Engineer: The surface our nanobody covers, on a phage protein, consists of helical stretches and a short loop, with several methionines among polar and charged side chains.

The target sequence is: MSKENKVITLIVGENEITFEPNIVAYNSMINDMAMDNKVVPIVTYLRRIVQPASKSILDEWLKIPGAAMQIVEKVNAEYAPKLEIEIKN

The starting nanobody is: EVQLVESGGGLVQPGRSLTLSCAASGSISSLNLVGWYRQAPGKQRELVAAILGSNTNYADSVKGRFTISRDNAKNSIYLQMNSLRPEDTALYYCARDRSLFSLEYYWGQGTQVTVSS

Here is the predicted structure of the unmutated complex.
């Protein structure tokens, strides 16, 4: 693992869940989203980037309606933060 | 709160074309999932076309005939409908997600498209 690879640990309830996001997985999630198909790409992404030790805990939380959406939002806020981009005159 | 207003519907003959427009009162970014739905009398509302960034998705019944596009500078979404058929007759709705990771959508009131001889 490179020193610059982002490791994101979330506390969900009383559990820790650790993720290692990467750009290939992130871009695949974005490319697979459709109007009536957001949940499947998001769940696939989370399962792809979760550390093995957190996988069973993640799978238990993913049984809860809406959990995938809440978890991915927190991961994304850290992994893909809003950039300050302006056009230079 | 985002408002969506559709326009461009009407009565047309089979084989002709129409362009639907949807004007949004708020900004539309490349990370908003936007699309067109339609609902014919007595049927459930169905997805017609959607776009996220450069990724487009179409219902099988409209592939090759309809094209979705967006103009973020004008906060507008378009549906070019070619080779119209009577079964395309429906009330067409524009929709936009509230945010990328939300399952909630803003909806317009719809514009009627009627295809008949």
């Amino acid at each position: 693992m490179s020193k610059e690879n982002k490791v994101i640990t979330l506390i969900v309830g009383e559990n820790e869940i650790t993720f290692e996001p990467n750009i290939v997985a992130y871009n695949s999630m974005i490319n697979d989203m459709a109007m009536d198909n957001k949940v499947v790409p998001i769940v696939t992404y989370l399962r792809r980037i979760v550390q093995p030790a957190s996988k069973s805990i993640l799978d238990e939380w993913l049984k809860i309606p809406g959990a995938a959406m809440q978890i991915v939002e927190k991961v994304n806020a850290e992994y893909a933060p809003k950039l300050e981009i302006e056009i230079k005159n | 709160e985002v408002q969506l207003v559709e326009s461009g519907g009407g009565l047309v003959q089979p084989g002709r074309s129409l362009t639907l427009s949807c004007a949004a009162s708020g900004s539309i970014s490349s990370l908003n999932l936007v699309g067109w739905y339609r609902q014919a009398p007595g049927k459930q509302r169905e997805l017609v076309a959607a776009i996220l960034g450069s990724n487009t998705n179409y219902a099988d019944s409209v592939k090759g005939r309809f094209t979705i596009s967006r103009d973020n500078a004008k906060n507008s979404i378009y549906l070019q409908m070619n080779s119209l058929r009577p079964e395309d007759t429906a009330l067409y709705y524009c929709a936009r997600d509230r945010s990328l990771f939300s399952l909630e959508y803003y909806w317009g009131q719809g514009t009627q498209v009627t295809v008949s001889s």

Analyst: Residues are numbered sequentially along each chain, not by an antibody scheme. Every structure and outcome here is a computed prediction, with no experiment behind it. Each candidate is made from the best design so far, the reference, and compared with it.

Engineer: What does F101Y, in CDR3, do?

Analyst: It is predicted to be beneficial and becomes the reference. Phe101 lies against the target's Met29, Met33, Ile42, Val72 and Asn76. Tyrosine gives up Met29 and Ile42, reaches Glu73, and adds a hydrogen bond to Asn76. A ring with a polar tip seems to suit this partly greasy, partly polar patch.

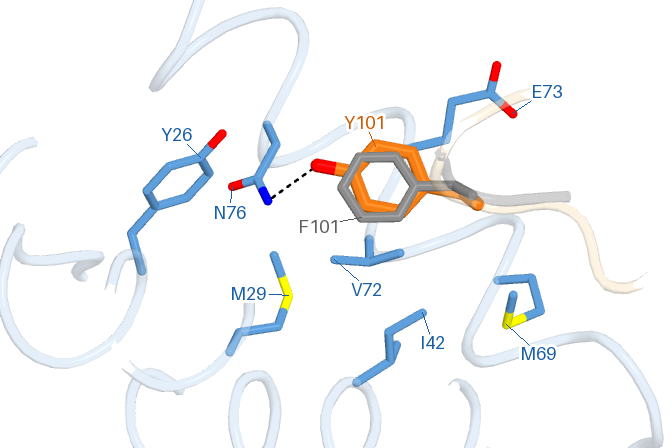
F101Y near target Met29, Val72 and Asn76, with the old side chain gray, the new one orange and target residues blue. Throughout, dashed lines are the polar contacts of just the one model drawn; some don't hold up in repeat predictions, and the text doesn't count them.

Engineer: And Y101N, at the same position?

Analyst: Predicted binding is greatly reduced. Tyr101 rests on target Met33, Val72, Glu73 and Asn76, but the asparagine candidate cannot be placed reliably, so there are no new contacts to compare. Losing the ring's broad surface is a plausible cause.

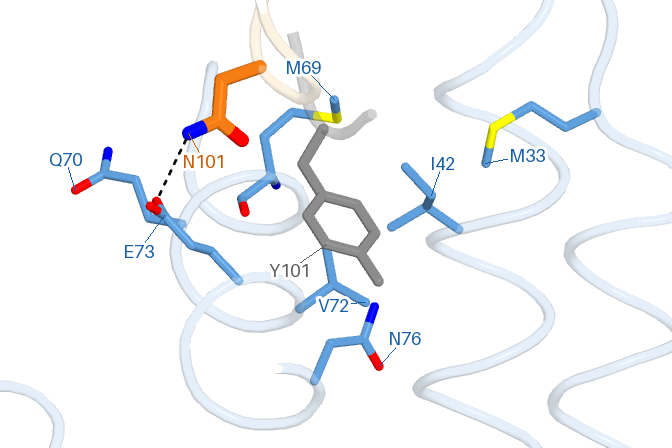
Y101N beside target Val72, Glu73 and Asn76.

Engineer: How about L52N, in CDR2?

Analyst: This candidate is expected to be a stronger binder, and the swap is carried forward. Leucine leans on target Ile30 and Met33, whereas asparagine hydrogen bonds to their backbone. Exposed backbone probably favors a small amide over a hydrocarbon, although contacts also shift elsewhere, with binder Tyr37 engaging target Asp36.

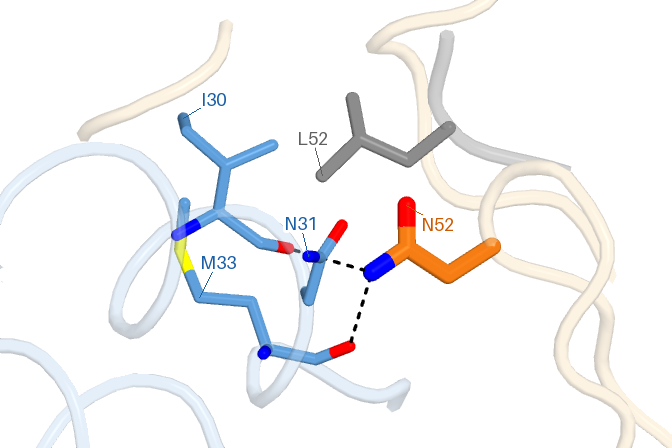
L52N with target Ile30, Asn31 and Met33.

Engineer: What happens with A50F, also in CDR2?

Analyst: It is predicted to be neutral, so alanine stays. Ala50 touches target Met35, and phenylalanine extends that to Ala34, while neighbouring contacts come and go. There appears to be room for a ring, but no net reward.

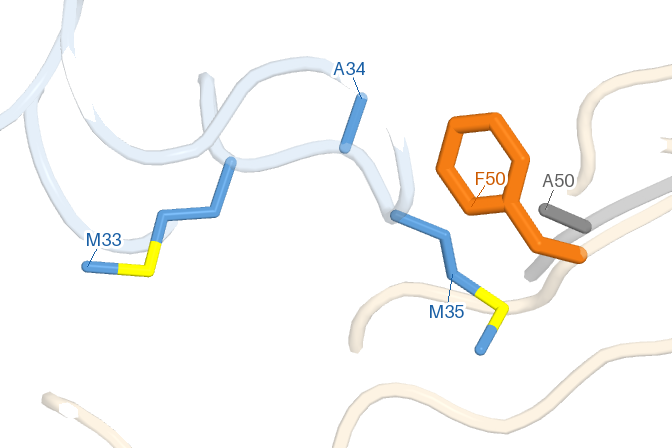
A50F next to target Met33, Ala34 and Met35.

Engineer: Suppose L33W in CDR1 is paired with L103P in CDR3?

Analyst: Predicted binding is reduced. The binder's Trp33 keeps target Ala34 and Met35 but loses Met33 and Lys38. Pro103 retains target Val39 and Met69 and also lets go of Lys38. Poorer packing around that lysine may matter, but neither swap can be blamed alone.

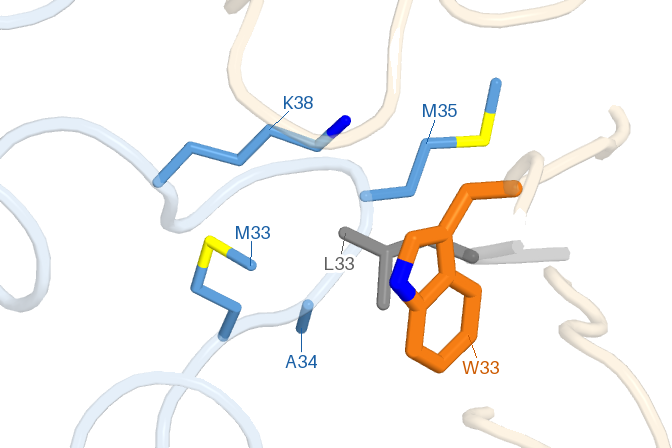
L33W against target Met33, Ala34, Met35 and Lys38.

Engineer: What about L33A by itself?

Analyst: That is predicted to be strongly deleterious. Leucine spans the target's Met33, Ala34, Met35 and Lys38, while alanine reaches only Met35. In the binder's framework, Tyr37 also loses target Asp36, and Leu47 loses target Met35. A methyl group is probably too small to seat this loop.

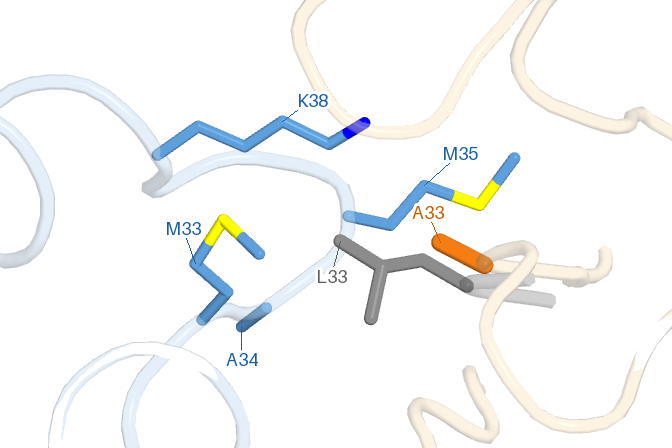
L33A with the target's Met33, Ala34, Met35 and Lys38.

Engineer: How does L33I fare together with N52H?

Analyst: The pair is expected to give a weaker binder. Isoleucine, branched closer to the backbone, misses the contact leucine makes with target Lys38. His52 sits against target Ile30 and Met33, keeping the backbone hydrogen bond to Met33 but not the one to Ile30. Either swap could carry the cost.

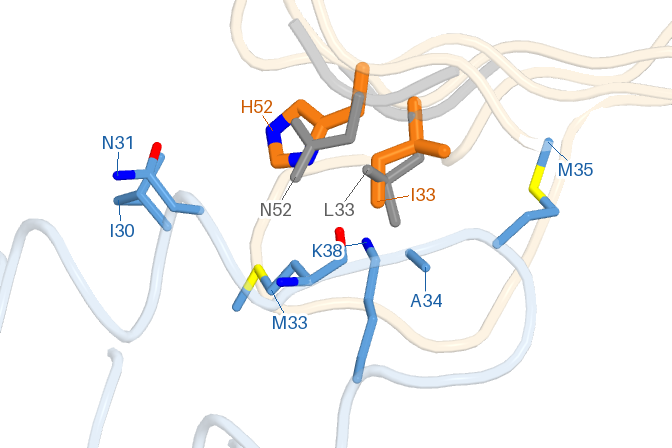
L33I and N52H among target Ile30, Met33, Met35 and Lys38.

Engineer: What does G35P do in the binder's CDR1?

Analyst: It sharply reduces predicted binding. The binder's Gly35 only grazes the target's Met35, and the proline candidate has no trustworthy bound arrangement. So light a contact explains little. Proline restricts the backbone and removes an amide hydrogen, so it may disturb the nanobody's own fold.

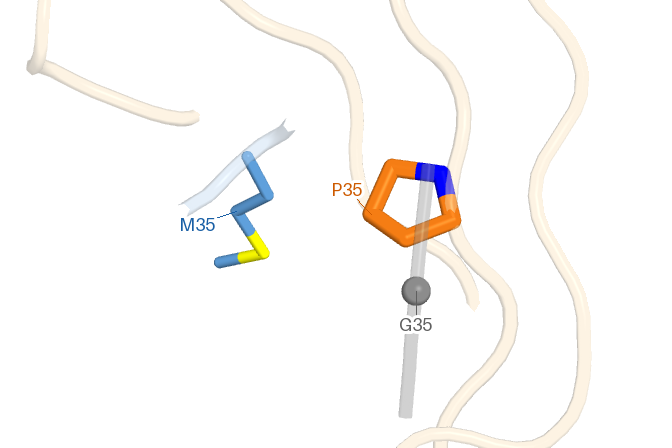
The binder's G35P swap beside target Met35.

Engineer: And Y105V, toward the end of CDR3?

Analyst: The swap is predicted to be deleterious. Tyr105 covers target Met35 and hydrogen bonds to both the side chain and backbone of Asp36. Valine still touches Met35, but lacks the reach and the hydroxyl for those bonds, which likely contributes. Binder Tyr37 loses its hold on Asp36 too.

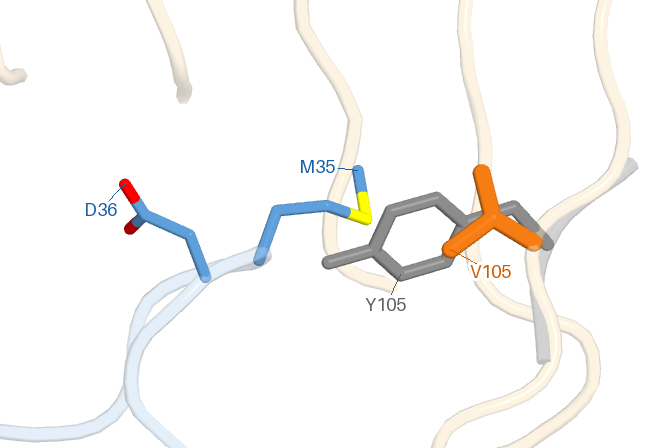
Y105V near target Met35 and Asp36.

Engineer: What if N52H comes with Y101F?

Analyst: Predicted binding is reduced. His52 bonds to the backbone of target Met33 but, unlike asparagine, not to Ile30. Phe101 picks up target Met33 and Ile42 while losing Glu73 and the hydrogen bond to Asn76. Both swaps sacrifice polar contacts, and this candidate does not separate their effects.

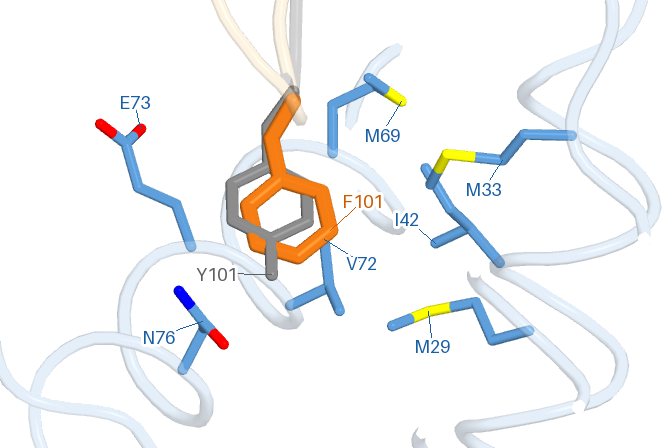
Y101F amid target Met29, Met33, Ile42 and Asn76.

Engineer: How about A50L combined with L100F in CDR3?

Analyst: A much weaker binder is expected. In the reference, Ala50 meets target Met35, while Leu100 nestles against target Ile30 and Met33 and bonds through its backbone to Lys38. The candidate's placement is too uncertain to interpret. Both swaps add bulk, so crowding is possible, but its source is unresolved.

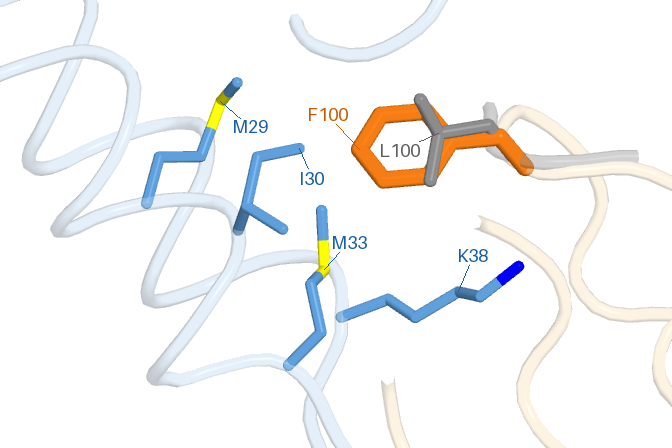
L100F with target Met29, Ile30, Met33 and Lys38.

Engineer: Where does Y101Q land?

Analyst: It is predicted to be highly deleterious. Glutamine keeps target Val72 and Glu73 but loses Met29 and all contact with Asn76. Together with the asparagine result, this suggests that a polar group is insufficient here without a rigid ring to fill the space and position it.

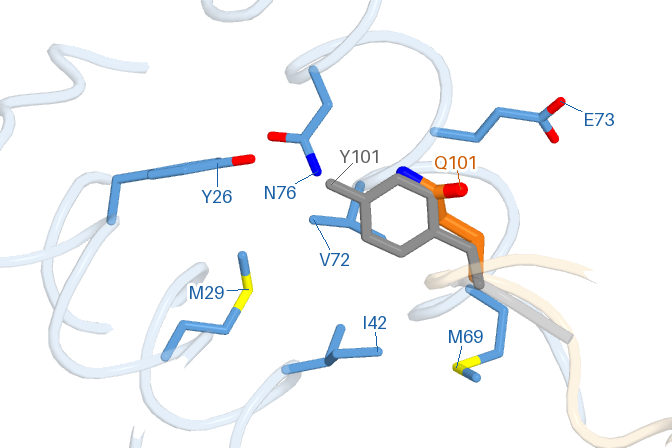
Y101Q near target Met29, Val72, Glu73 and Asn76.

Engineer: What about the adjacent CDR3 swaps S102Q and L103W?

Analyst: Together they reduce predicted binding. Gln102 preserves serine's backbone bond to target Lys38 and adds a hydrogen bond to Glu73. Trp103 trades target Val39 for Asp36 and Asn37. Meanwhile, binder Leu33 loses Lys38 and binder Tyr37 loses Asp36. The new contacts may come at the expense of better ones, though neither swap is isolated.

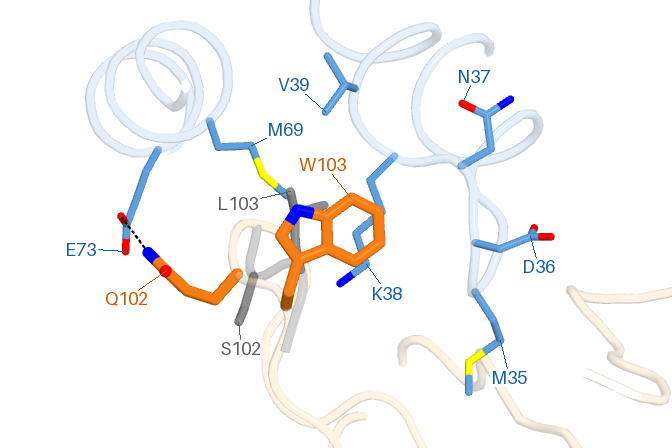
S102Q and L103W beside target Asp36, Asn37, Lys38, Val39 and Glu73.

Engineer: Back in CDR2, what does N52Y do?

Analyst: This candidate is expected to bind more weakly, so Asn52 stays. Tyrosine lies against target Ile30 and Met33 and keeps the backbone bond to Ile30, but drops the one to Met33. Binder Asn55 also loses its bond to target Asn31. The larger ring may fit this stretch of backbone less neatly.

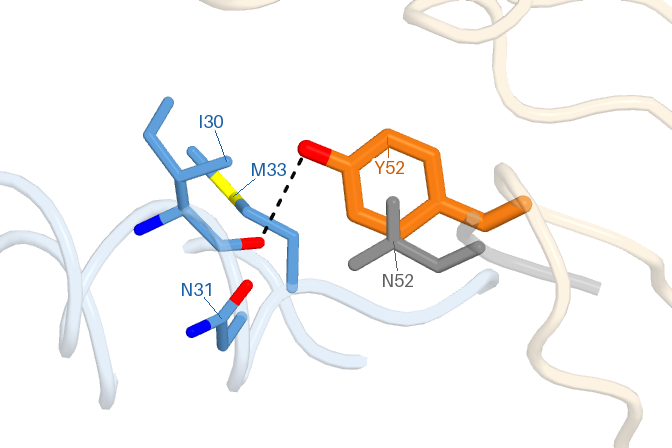
N52Y alongside target Ile30, Asn31 and Met33.

Engineer: And L33F in CDR1 with S99G in CDR3?

Analyst: Predicted binding is improved, and both swaps enter the reference. The binder's Phe33 touches the same target residues as leucine: Met33, Ala34, Met35 and Lys38. Gly99 keeps serine's backbone bond to Lys38, which needs no side chain. Elsewhere, binder Leu47 gains target Asp36 as Tyr37 loses it, and Asn52 loses its bond to target Ile30. These contacts do not clearly explain the gain. The ring might fill the space better, or glycine might ease the loop's turn.

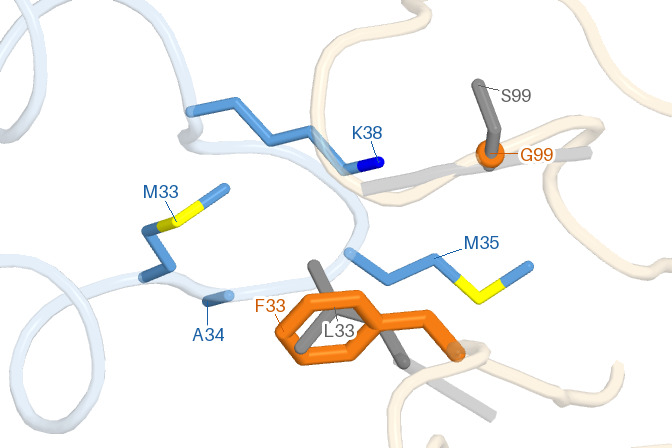
L33F and S99G with target Met33, Ala34, Met35 and Lys38.

Engineer: How does A50F behave on this reference?

Analyst: Predicted binding is essentially unchanged, and Ala50 is retained. Phenylalanine again adds target Ala34 to the existing Met35 contact. Touching more of the target does not necessarily make a better design.

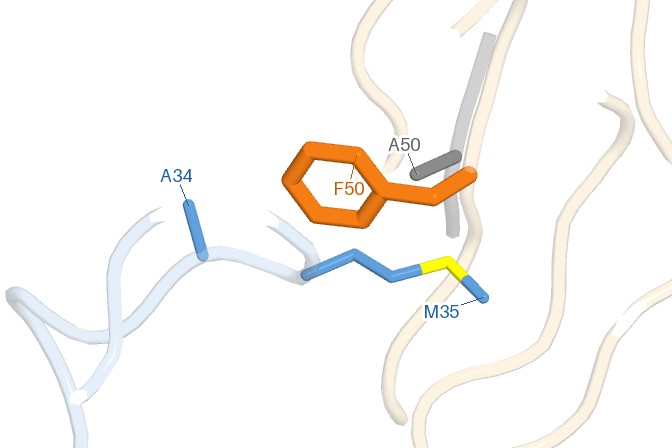
A50F beside target Ala34 and Met35.

Engineer: What about Y101F alone?

Analyst: It is predicted to be deleterious. Phenylalanine keeps target Met29, Val72 and Asn76 and gains Ile42, but loses Glu73 and the hydrogen bond to Asn76. Since the side chains differ only by a hydroxyl, this supports a real role for that group in the modelled interface.

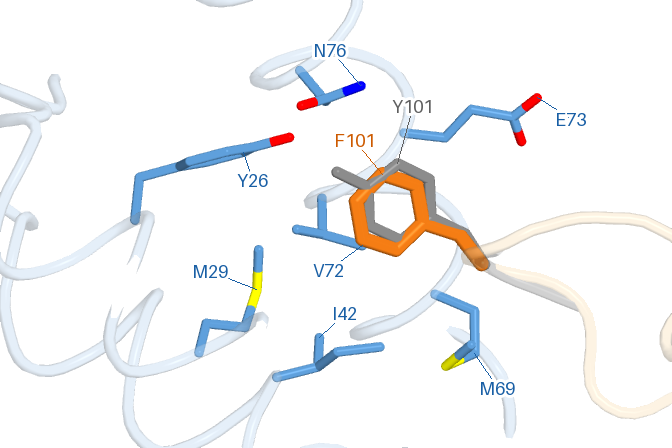
Y101F among target Met29, Ile42, Val72, Glu73 and Asn76.

Engineer: And F33I, in CDR1?

Analyst: A weaker binder is expected, so phenylalanine stays. Isoleucine holds the target's Met33, Ala34 and Met35 but not Lys38. Binder Asn52 and Asn55 regain hydrogen bonds to the target backbone, apparently without compensating. Every candidate with tryptophan, alanine or isoleucine here loses the Lys38 contact, which suggests it matters.

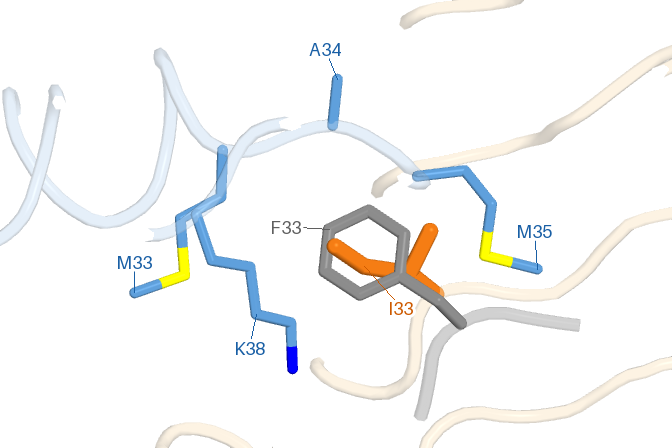
F33I against target Met33, Ala34, Met35 and Lys38.

Engineer: Which design comes out best overall?

Analyst: The one carrying L33F, L52N, S99G and F101Y. It is expected to be a much stronger binder than the start, with moderate confidence in its modelled interface.

Its sequence is: EVQLVESGGGLVQPGRSLTLSCAASGSISSLNFVGWYRQAPGKQRELVAAINGSNTNYADSVKGRFTISRDNAKNSIYLQMNSLRPEDTALYYCARDRGLYSLEYYWGQGTQVTVSS

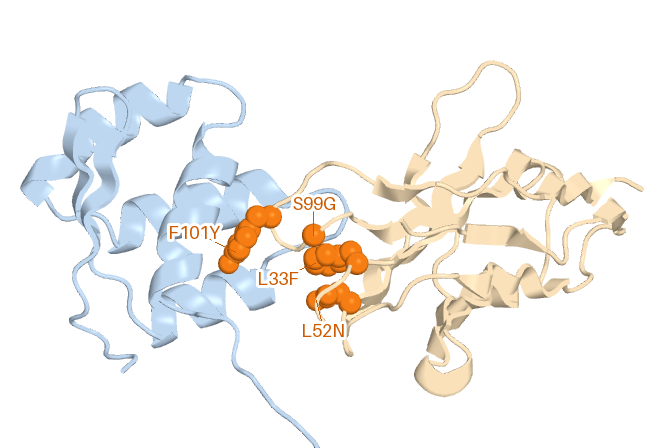
The whole final complex, with the target pale blue, the binder pale orange and side chains that differ from the start as orange spheres.

Engineer: So what does this target want from a binder?

Analyst: The predictions favor enclosing the target's Met35 and Lys38. The binder's Phe33, Tyr37, Leu47, Ala50 and Tyr105 surround the methionine. The lysine receives a salt bridge from binder Asp97, backbone hydrogen bonds from Gly99, Leu100 and Ser102, and packing from Phe33 and Leu103.

At binder position 33, they favor a hydrophobic side chain that reaches both target residues, with phenylalanine doing best in company with Gly99. At 101 they favor tyrosine, whose ring covers the helical patch while its hydroxyl offers a hydrogen bond to target Asn76. Tyrosine also outperforms valine at 105. Asparagine is preferred over leucine or tyrosine at 52, although its backbone bonds are absent from the final model. Position 50 accepts alanine or phenylalanine about equally.

The predictions argue most strongly against replacing the ring at 101 with an amide, shrinking 33 to alanine, putting proline at 35, or combining A50L with L100F. They also disfavor both pairings that replace Leu103, and give no reason to add bulk merely to touch more of the target.